# Fitting a helical minibinder to a phosphopantetheine-binding protein

The surface covered by this binder is a stretch of helix and its neighboring loops on a bacterial phosphopantetheine-binding protein. Methionine, isoleucine, leucine and phenylalanine side chains make up its nonpolar part, and several aspartates and glutamates give it an acidic character. The binder is a helical miniprotein of 89 residues.

Target sequence: MDPRFTDLLRPFLKHAGPGEPAITPDTDLRRLGVDSMQAIELLFTIEDTFGISLPDEELNDTTFATAGSLWRVIAAQLPGEVTA

Starting binder sequence: PPNLFEAALRQAYDLLREALEKSDDEEEAEEVFEEVVSRLRRILERYYFRSPMDREVLRRFLRDLDDVPELKRELEEVIEEIERERRNQ

A model of the two together, with the target as the first chain:
């Protein structure tokens, strides 16, 4: 996963204190404090950060279930990352 | 199955209804109302124009707000303003 995404996500996870494991594709967002209204705020932050707009049909509980499912949807909207 | 926007609206409704029903302090209930309306307005200003499906979800939600008429009125006014501005370009 893109480090910019994991850094963006970390403040939304209320249990990201010392000794917490790294964010992985299996990280459960809901369990770590991302409820419905928080998820929409996260959505806005994602779109502002990556300059994209997620499709309406992807805005649901399945997409926001884990960091992996969310990143997969984000990555699909990127025109292709320019990374050296 | 509810989408993320519908889930957020339901969460907002539950918070407001709990505050109005269980509040022994009118000032506390009013603070909850103002906070929820403020968050929903910010969401609508950015989210309302994303999808016709979400506008339909919102209108259905509004029809279920008979228990919280103040919220219904506020949201209807916000929606009218947003649609008017888009029509003006």
């Amino acid at each position: 996963m893109d480090p910019r995404f994991t850094d963006l996500l970390r403040p939304f996870l209320k249990h990201a204190g010392p000794g917490e494991p790294a964010i992985t594709p299996d990280t459960d967002l809901r369990r770590l404090g991302v409820d419905s209204m928080q998820a929409i705020e996260l959505l806005f932050t994602i779109e502002d950060t990556f300059g994209i707009s997620l499709p309406d049909e992807e805005l649901n509980d399945t997409t926001f279930a884990t960091a992996g499912s969310l990143w997969r949807v984000i990555a699909a909207q990127l025109p292709g990352e320019v990374t050296a | 199955p509810p989408n993320l926007f519908e889930a957020a609206l339901r969460q907002a409704y539950d918070l407001l209804r709990e505050a109005l029903e269980k509040s022994d302090d009118e000032e506390e209930a009013e603070e909850v109302f103002e906070e929820v309306v403020s968050r929903l307005r910010r969401i609508l200003e950015r989210y309302y124009f994303r999808s016709p499906m979400d506008r339909e979800v919102l209108r259905r939600f509004l029809r279920d707000l008979d228990d919280v008429p103040e919220l219904k009125r506020e949201l209807e006014e916000v929606i009218e303003e947003i649609e008017r501005e888009r029509r003006n370009q």

Every structure and binding outcome described here is computed rather than measured. Each round compares a variant with the baseline, meaning the best design so far, and a change is carried forward only if its variant ranks higher.

## The binder's N-terminus and first helix

Round 1 makes the change P2I, which is predicted to strengthen binding. Pro2, in the binder's opening loop, has no lasting contact with the target. Ile2 rests against target Asp61 and hydrogen bonds to it, including a bond between the two backbones. Proline lacks an amide hydrogen and restricts the shape of the chain, so the gain may owe as much to the backbone as to the new side chain. Ile2 joins the baseline.

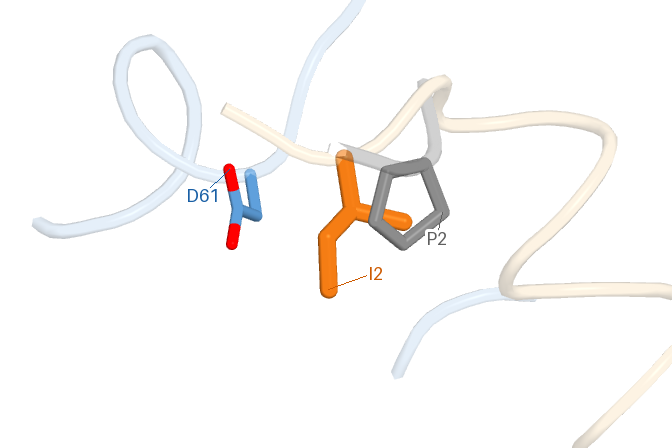
P2I beside target Asp61, with the old side chain in gray, the new one in orange and the target in blue. Dashes in these pictures mark polar contacts in a single prediction; only those that persist from model to model count as bonds in the text.

In round 2, A8L is predicted to bind far worse. Ala8, in the binder's first helix, lies against target Ser36 and Met37. With leucine there, the calculation cannot place the binder reliably. A methyl group lets two helices approach closely, and a larger side chain probably holds them apart. Ala8 stays.

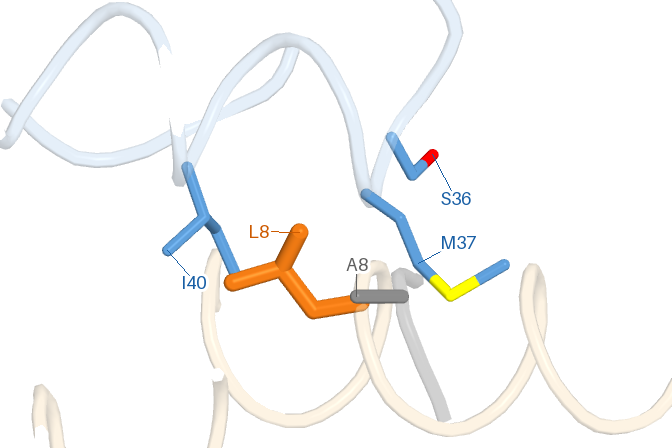
A8L near target Ser36, Met37 and Ile40, with the variant laid onto the earlier design's pose.

Round 3 tries L9I, and predicted binding is weaker. Neither residue at this first-helix position keeps a contact with the target, so the interface does not explain the result. Isoleucine branches close to the backbone and suits a helix less well than leucine, which might disturb the binder's own fold. The baseline keeps Leu9.

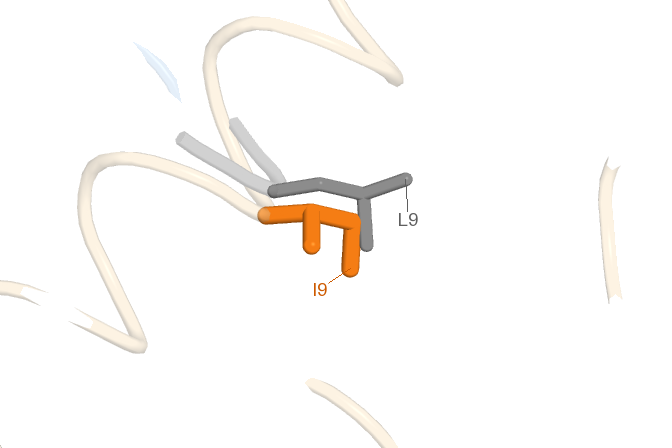
L9I on the binder, with no target residue close enough to be drawn.

## Around target Met37 and the loop at Asp61

Round 4 brings R39Y to the binder's second helix, a change that is expected to help. Arg39 forms salt bridges with target Asp35 and Glu41 and leans on Met37. Tyr39 gives up the salt bridges, lies against target Met37 and Glu41, and hydrogen bonds to the Met37 backbone. Elsewhere, binder Leu15, Ile43 and Tyr47 gain contacts with target Met37, Phe44 and Leu43, respectively. Aromatic rings pair well with methionine, and the fuller nonpolar packing plausibly outweighs the lost charge pairs. Tyr39 is carried forward.

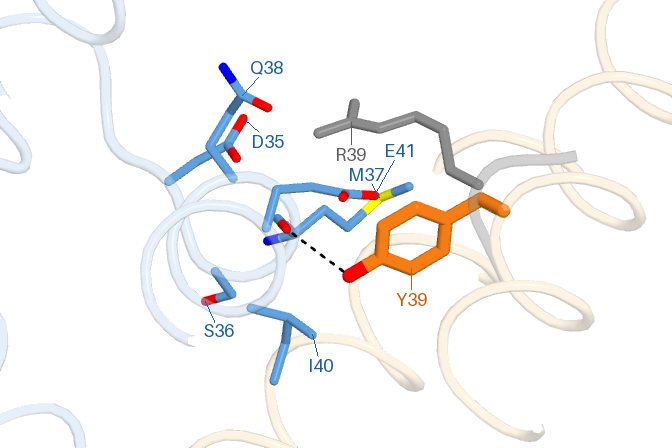
R39Y among target Asp35, Met37, Ile40 and Glu41.

Q11Y, in round 5, is disfavored by the calculation. Gln11 on the first helix hydrogen bonds to target Asp35 and to the backbone of Ser36 and Met37. Tyr11 keeps the Asp35 bond and touches all three residues, but loses the backbone bonds. Although binder Leu4 gains target Asn60, binder Ala8 parts from Ser36 and Met37, and binder Leu15 from Met37. A slim amide seems to fit the start of this target helix better than a bulky ring, and Gln11 remains.

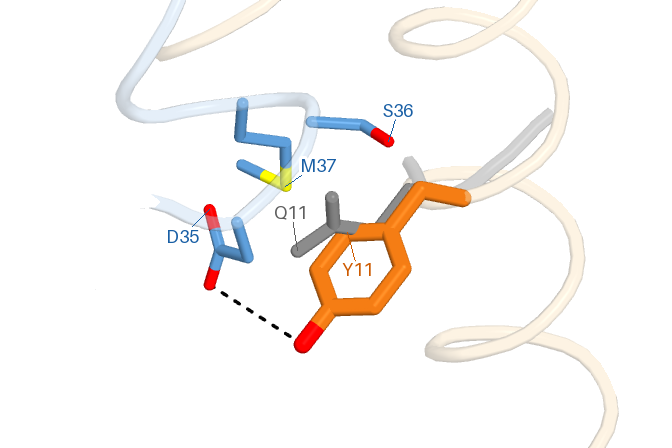
Q11Y next to target Asp35, Ser36 and Met37.

Round 6 applies I2P, which is predicted to weaken binding. Returning proline to the binder's opening loop removes both the hydrogen bonds and the packing with target Asp61. This mirrors round 1 and supports the same reading, so Ile2 is retained.

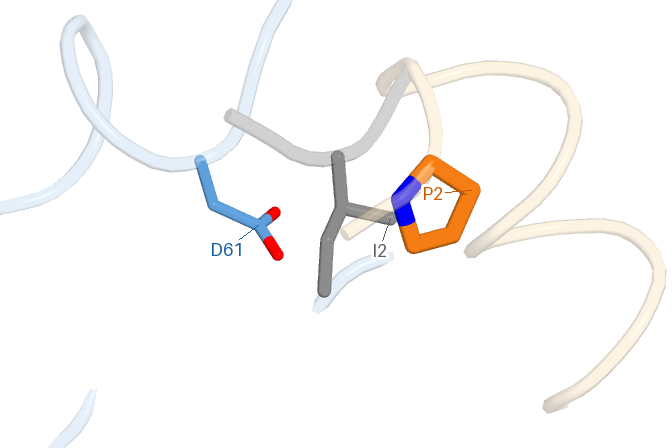
I2P beside target Asp61.

## Along the target helix, from Ser36 to Glu47

Round 7 combines A8L with S51Y, and predicted binding is much weaker. In the baseline, binder Ala8 nestles against target Ser36, Met37 and Ile40, while binder Ser51, in a loop, only grazes target Asp56. The variant has no dependable binding arrangement. A8L alone has a similar effect in round 2 and could account for this result, which leaves the effect of Tyr51 unknown. Neither change is kept.

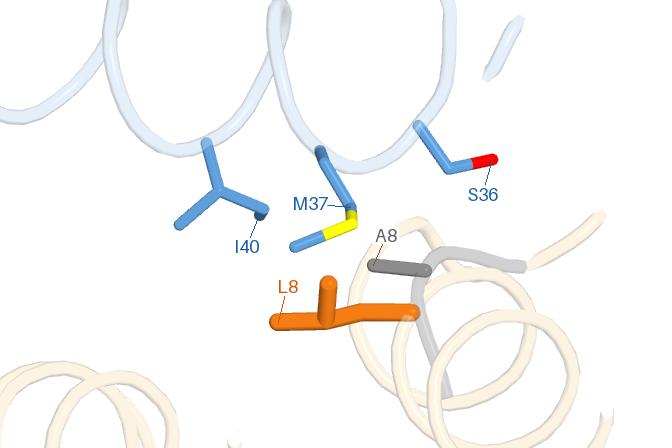
A8L facing target Ser36, Met37 and Ile40.

In round 8, the second-helix pair Y39W and R50L is strongly disfavored by the calculation. Trp39 preserves the tyrosine's contacts, including the bond to the target Met37 backbone, and also reaches target Ile40. Arg50 forms salt bridges with target Glu47 and Asp56, bonds to the backbone of target Leu54 and touches Leu59, whereas Leu50 holds on to nothing. Binder Tyr47 also loses target Ile40. The lost contacts point toward position 50, but neither change is tested alone, and the larger ring may carry its own cost. The baseline stands.

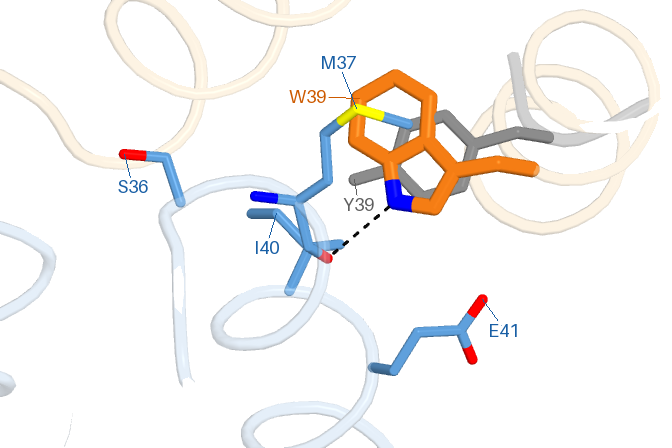
Y39W with target Ser36, Met37, Ile40 and Glu41.

Round 9 tests A8Q, which is expected to hurt severely. The close fit of binder Ala8 against target Ser36, Met37 and Ile40 gives way to a complex that cannot be modelled with confidence. Polar glutamine fares like nonpolar leucine, suggesting that the trouble is size more than polarity. Alanine is kept.

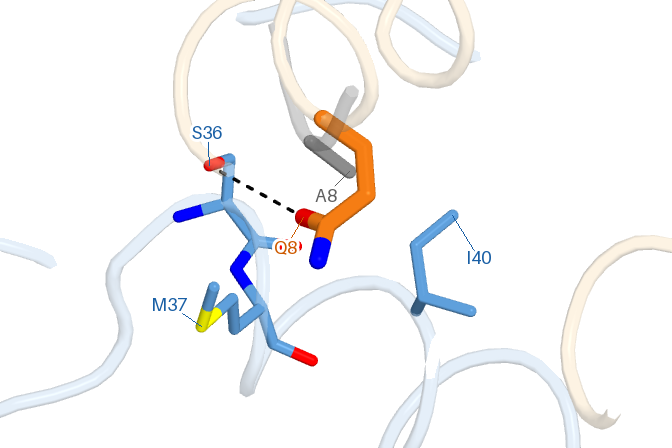
A8Q near target Ser36, Met37 and Ile40.

## Target Leu59 and Asn60, and the binder residues nearby

Round 10 pairs P1S with D54L, and the variant is predicted to bind better. At the binder's tip, Ser1 touches target Asn60 just as Pro1 does. Binder position 54, in the third helix, has no persistent target contact as either aspartate or leucine. The differences appear elsewhere: binder Leu4 gains target Asn60, and binder Phe5 gains target Ile40 and Leu59. Meanwhile binder Ala8 loses target Ser36 and Met37, and binder Ile43 loses target Phe44.

The first helix may be settling a little differently, and removing a negative charge could also suit an acidic target. The credit cannot be divided between the two changes, and both enter the baseline.

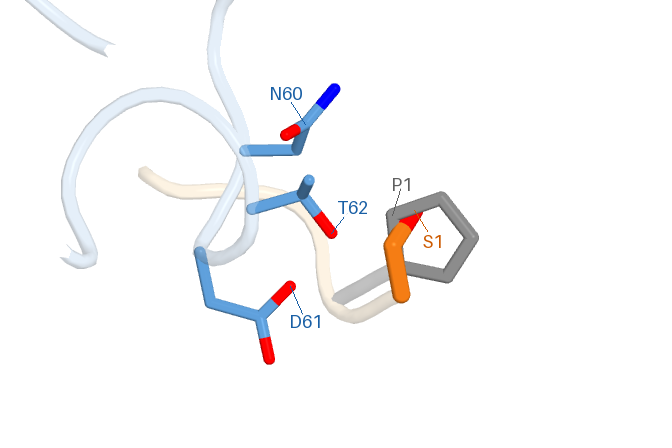
P1S alongside target Asn60, Asp61 and Thr62.

Round 11 puts F5V and A12I into the first helix, and together they are predicted to weaken binding. Phe5 spans target Ile40 and Leu59, but the shorter Val5 scarcely reaches Ile40. Position 12 touches target Met37 with either side chain. Binder Ala8 regains target Ser36 and binder Ile43 regains Phe44, while binder Leu4, Gln11 and Met53 lose contacts with target Asn60, Ser36 and Asp56, respectively. Losing the ring's nonpolar cover is a plausible cause, though Ile12 may contribute. Both changes are dropped.

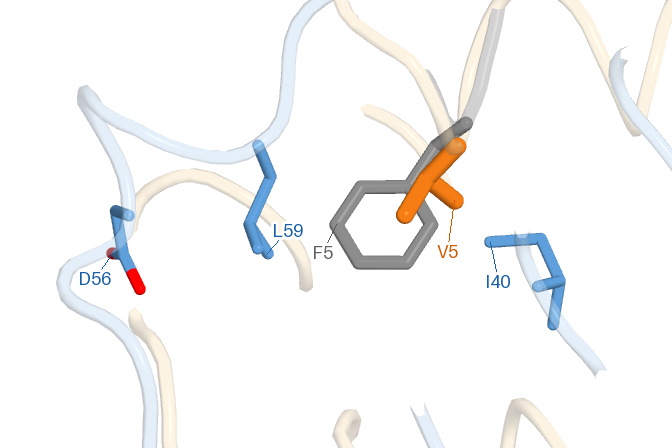
F5V with target Ile40, Asp56 and Leu59.

## From the binder's second helix into its third

With Y39F in round 12, predicted binding is about the same. Phe39 lies on target Met37 and Ile40 as Tyr39 does, but has no hydroxyl to bond with the Met37 backbone. This suggests that the ring supplies most of the benefit seen in round 4. Tyr39 stays in the baseline.

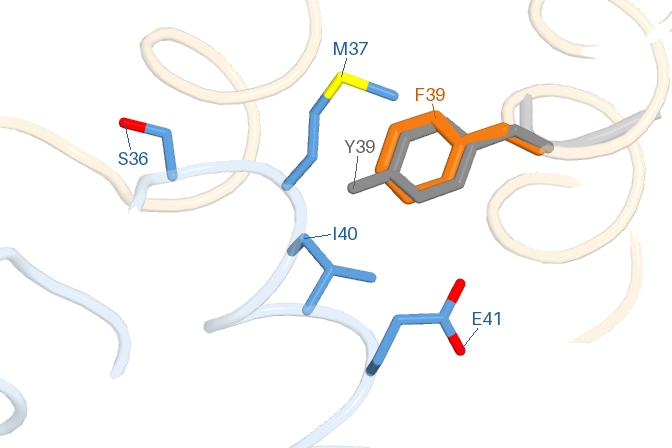
Y39F beside target Ser36, Met37, Ile40 and Glu41.

Round 13 makes I43L, which the calculation neither favors nor disfavors. Either side chain at this second-helix position touches target Ile40, and binder Arg42 loses its contact with target Phe44 at no evident cost. The site appears to accept both shapes of a medium nonpolar residue. The binder keeps Ile43.

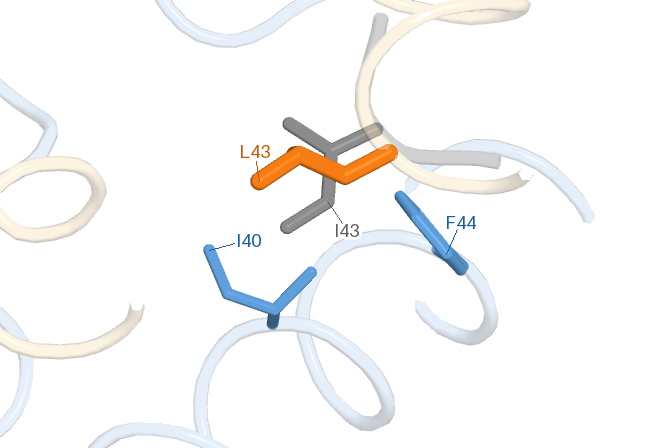
I43L facing target Ile40 and Phe44.

R50W, in round 14, is expected to make little difference. In the current baseline, binder Arg50 forms a salt bridge with target Glu47 and touches Ser53. Trp50 instead lies along target Leu54, Pro55 and Asp56. The salt bridge therefore seems replaceable when a broad ring supplies other contacts, something Leu50 does not do in round 8. Arg50 remains.

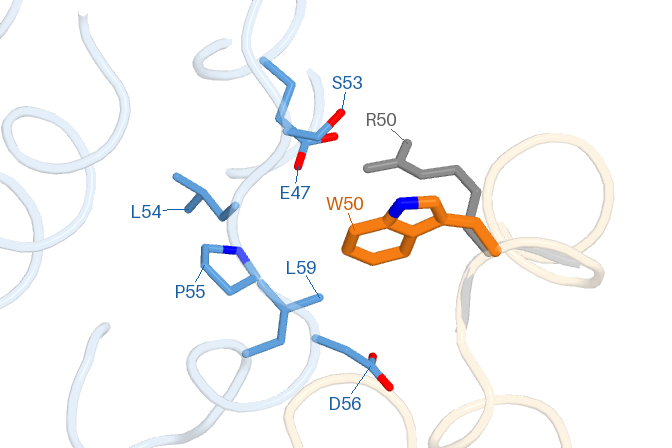
R50W near target Glu47, Ser53, Leu54, Pro55 and Asp56.

Round 15 introduces P52N and leaves predicted binding essentially level. Pro52, at the start of the binder's third helix, only brushes target Asp56, while Asn52 bonds to it through the binder backbone. As at position 2, replacing proline frees an amide hydrogen, but here the added bond brings no clear gain, perhaps because water serves as well. The change is not adopted.

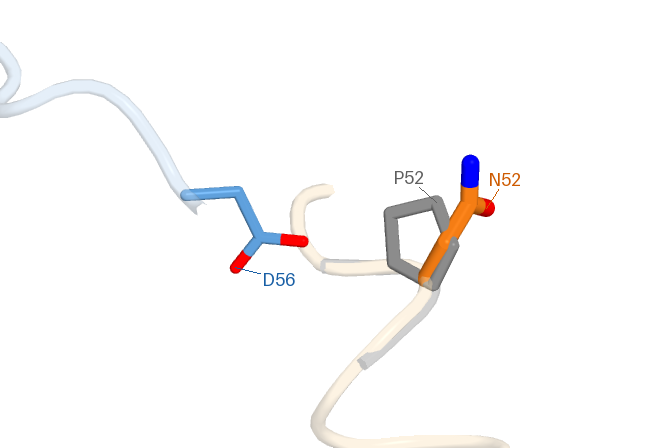
P52N next to target Asp56.

## The binder's N-terminal segment and the Met37–Ile40 patch

In round 16, the variant with I2L and Y39F is predicted to bind about as well as the baseline. Leu2 reproduces the hydrogen bonds and packing of Ile2 with target Asp61, and Phe39 again covers target Met37 and Ile40 without the backbone bond. Binder Leu4 loses target Asn60, and binder Arg46 loses a salt bridge with target Glu47. The result fits the idea that the backbone matters more than side-chain branching at position 2. The baseline is unchanged.

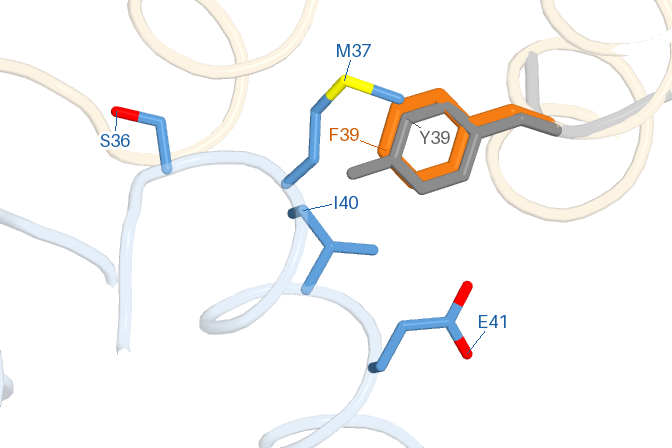
Y39F among target Ser36, Met37, Ile40 and Glu41.

Round 17 tries R10E, with no appreciable effect on predicted binding. Neither arginine nor glutamate at this first-helix position engages the target in a sustained way. That probably explains why a charge reversal is tolerated even with an acidic partner. Arg10 is retained.

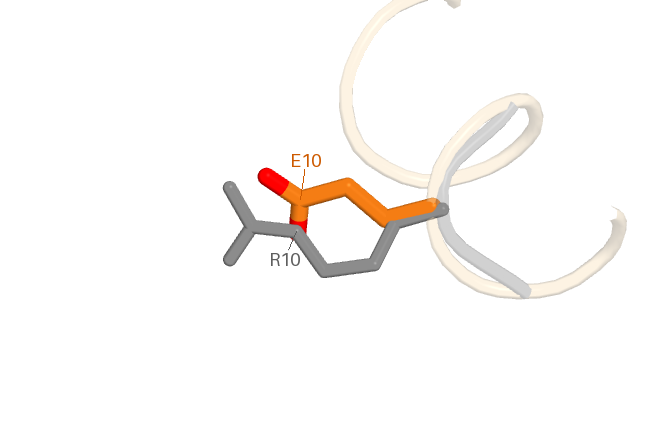
R10E on the binder, with no target residue near enough to be shown.

Round 18 makes A8W, which is predicted to weaken binding greatly. Binder Ala8 touches target Ile40, and Trp8 touches both Met37 and Ile40. However, binder Leu4 comes away from target Ala39 and Ile40, and binder Gln11 loses its bond to the target Met37 backbone while gaining one to Ser36. The large ring likely acts as a wedge, making its own contacts at its neighbors' expense. Ala8 stays.

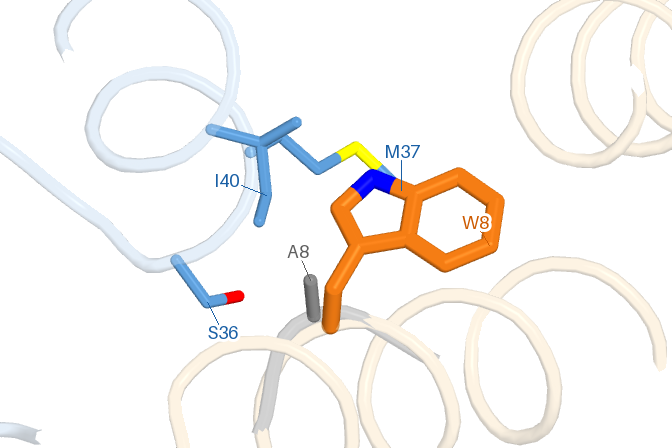
A8W against target Ser36, Met37 and Ile40.

## The whole interface

The best design is the one from round 10, carrying P1S, P2I, R39Y and D54L. It is predicted to bind far better than the starting design, and its interface is modelled with confidence.

Final binder sequence: SINLFEAALRQAYDLLREALEKSDDEEEAEEVFEEVVSYLRRILERYYFRSPMLREVLRRFLRDLDDVPELKRELEEVIEEIERERRNQ

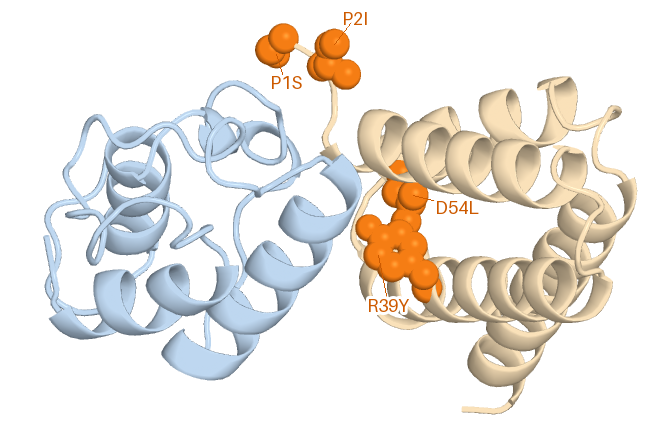
The final complex, with the target in pale blue, the binder in pale orange and the side chains that differ from the start as orange spheres.

The predictions favor a binder that fits closely around target Met37 and Ile40. On the binder's first helix, that means nonpolar Leu4 and Phe5, which also reach target Leu59, a small alanine at position 8, and a glutamine at position 11 to bond with target Asp35 and the backbone beside it. Binder position 2 does best with a residue such as isoleucine or leucine, whose backbone can pair with target Asp61. Ser1 and Leu54 of the binder are supported only as a pair.

On the second helix, the calculations favor tyrosine or phenylalanine at position 39 and accept isoleucine or leucine at 43. Binder Arg42, Arg46 and Tyr47 cover target Phe44 and meet the acidic residues around it, although none is varied here. Position 50 accepts arginine or tryptophan, both long enough to reach the target.

Above all, the predictions argue against a large side chain at binder position 8 and against combining Trp39 with Leu50. They also disfavor proline at 2, isoleucine at 9, tyrosine at 11, and Val5 together with Ile12.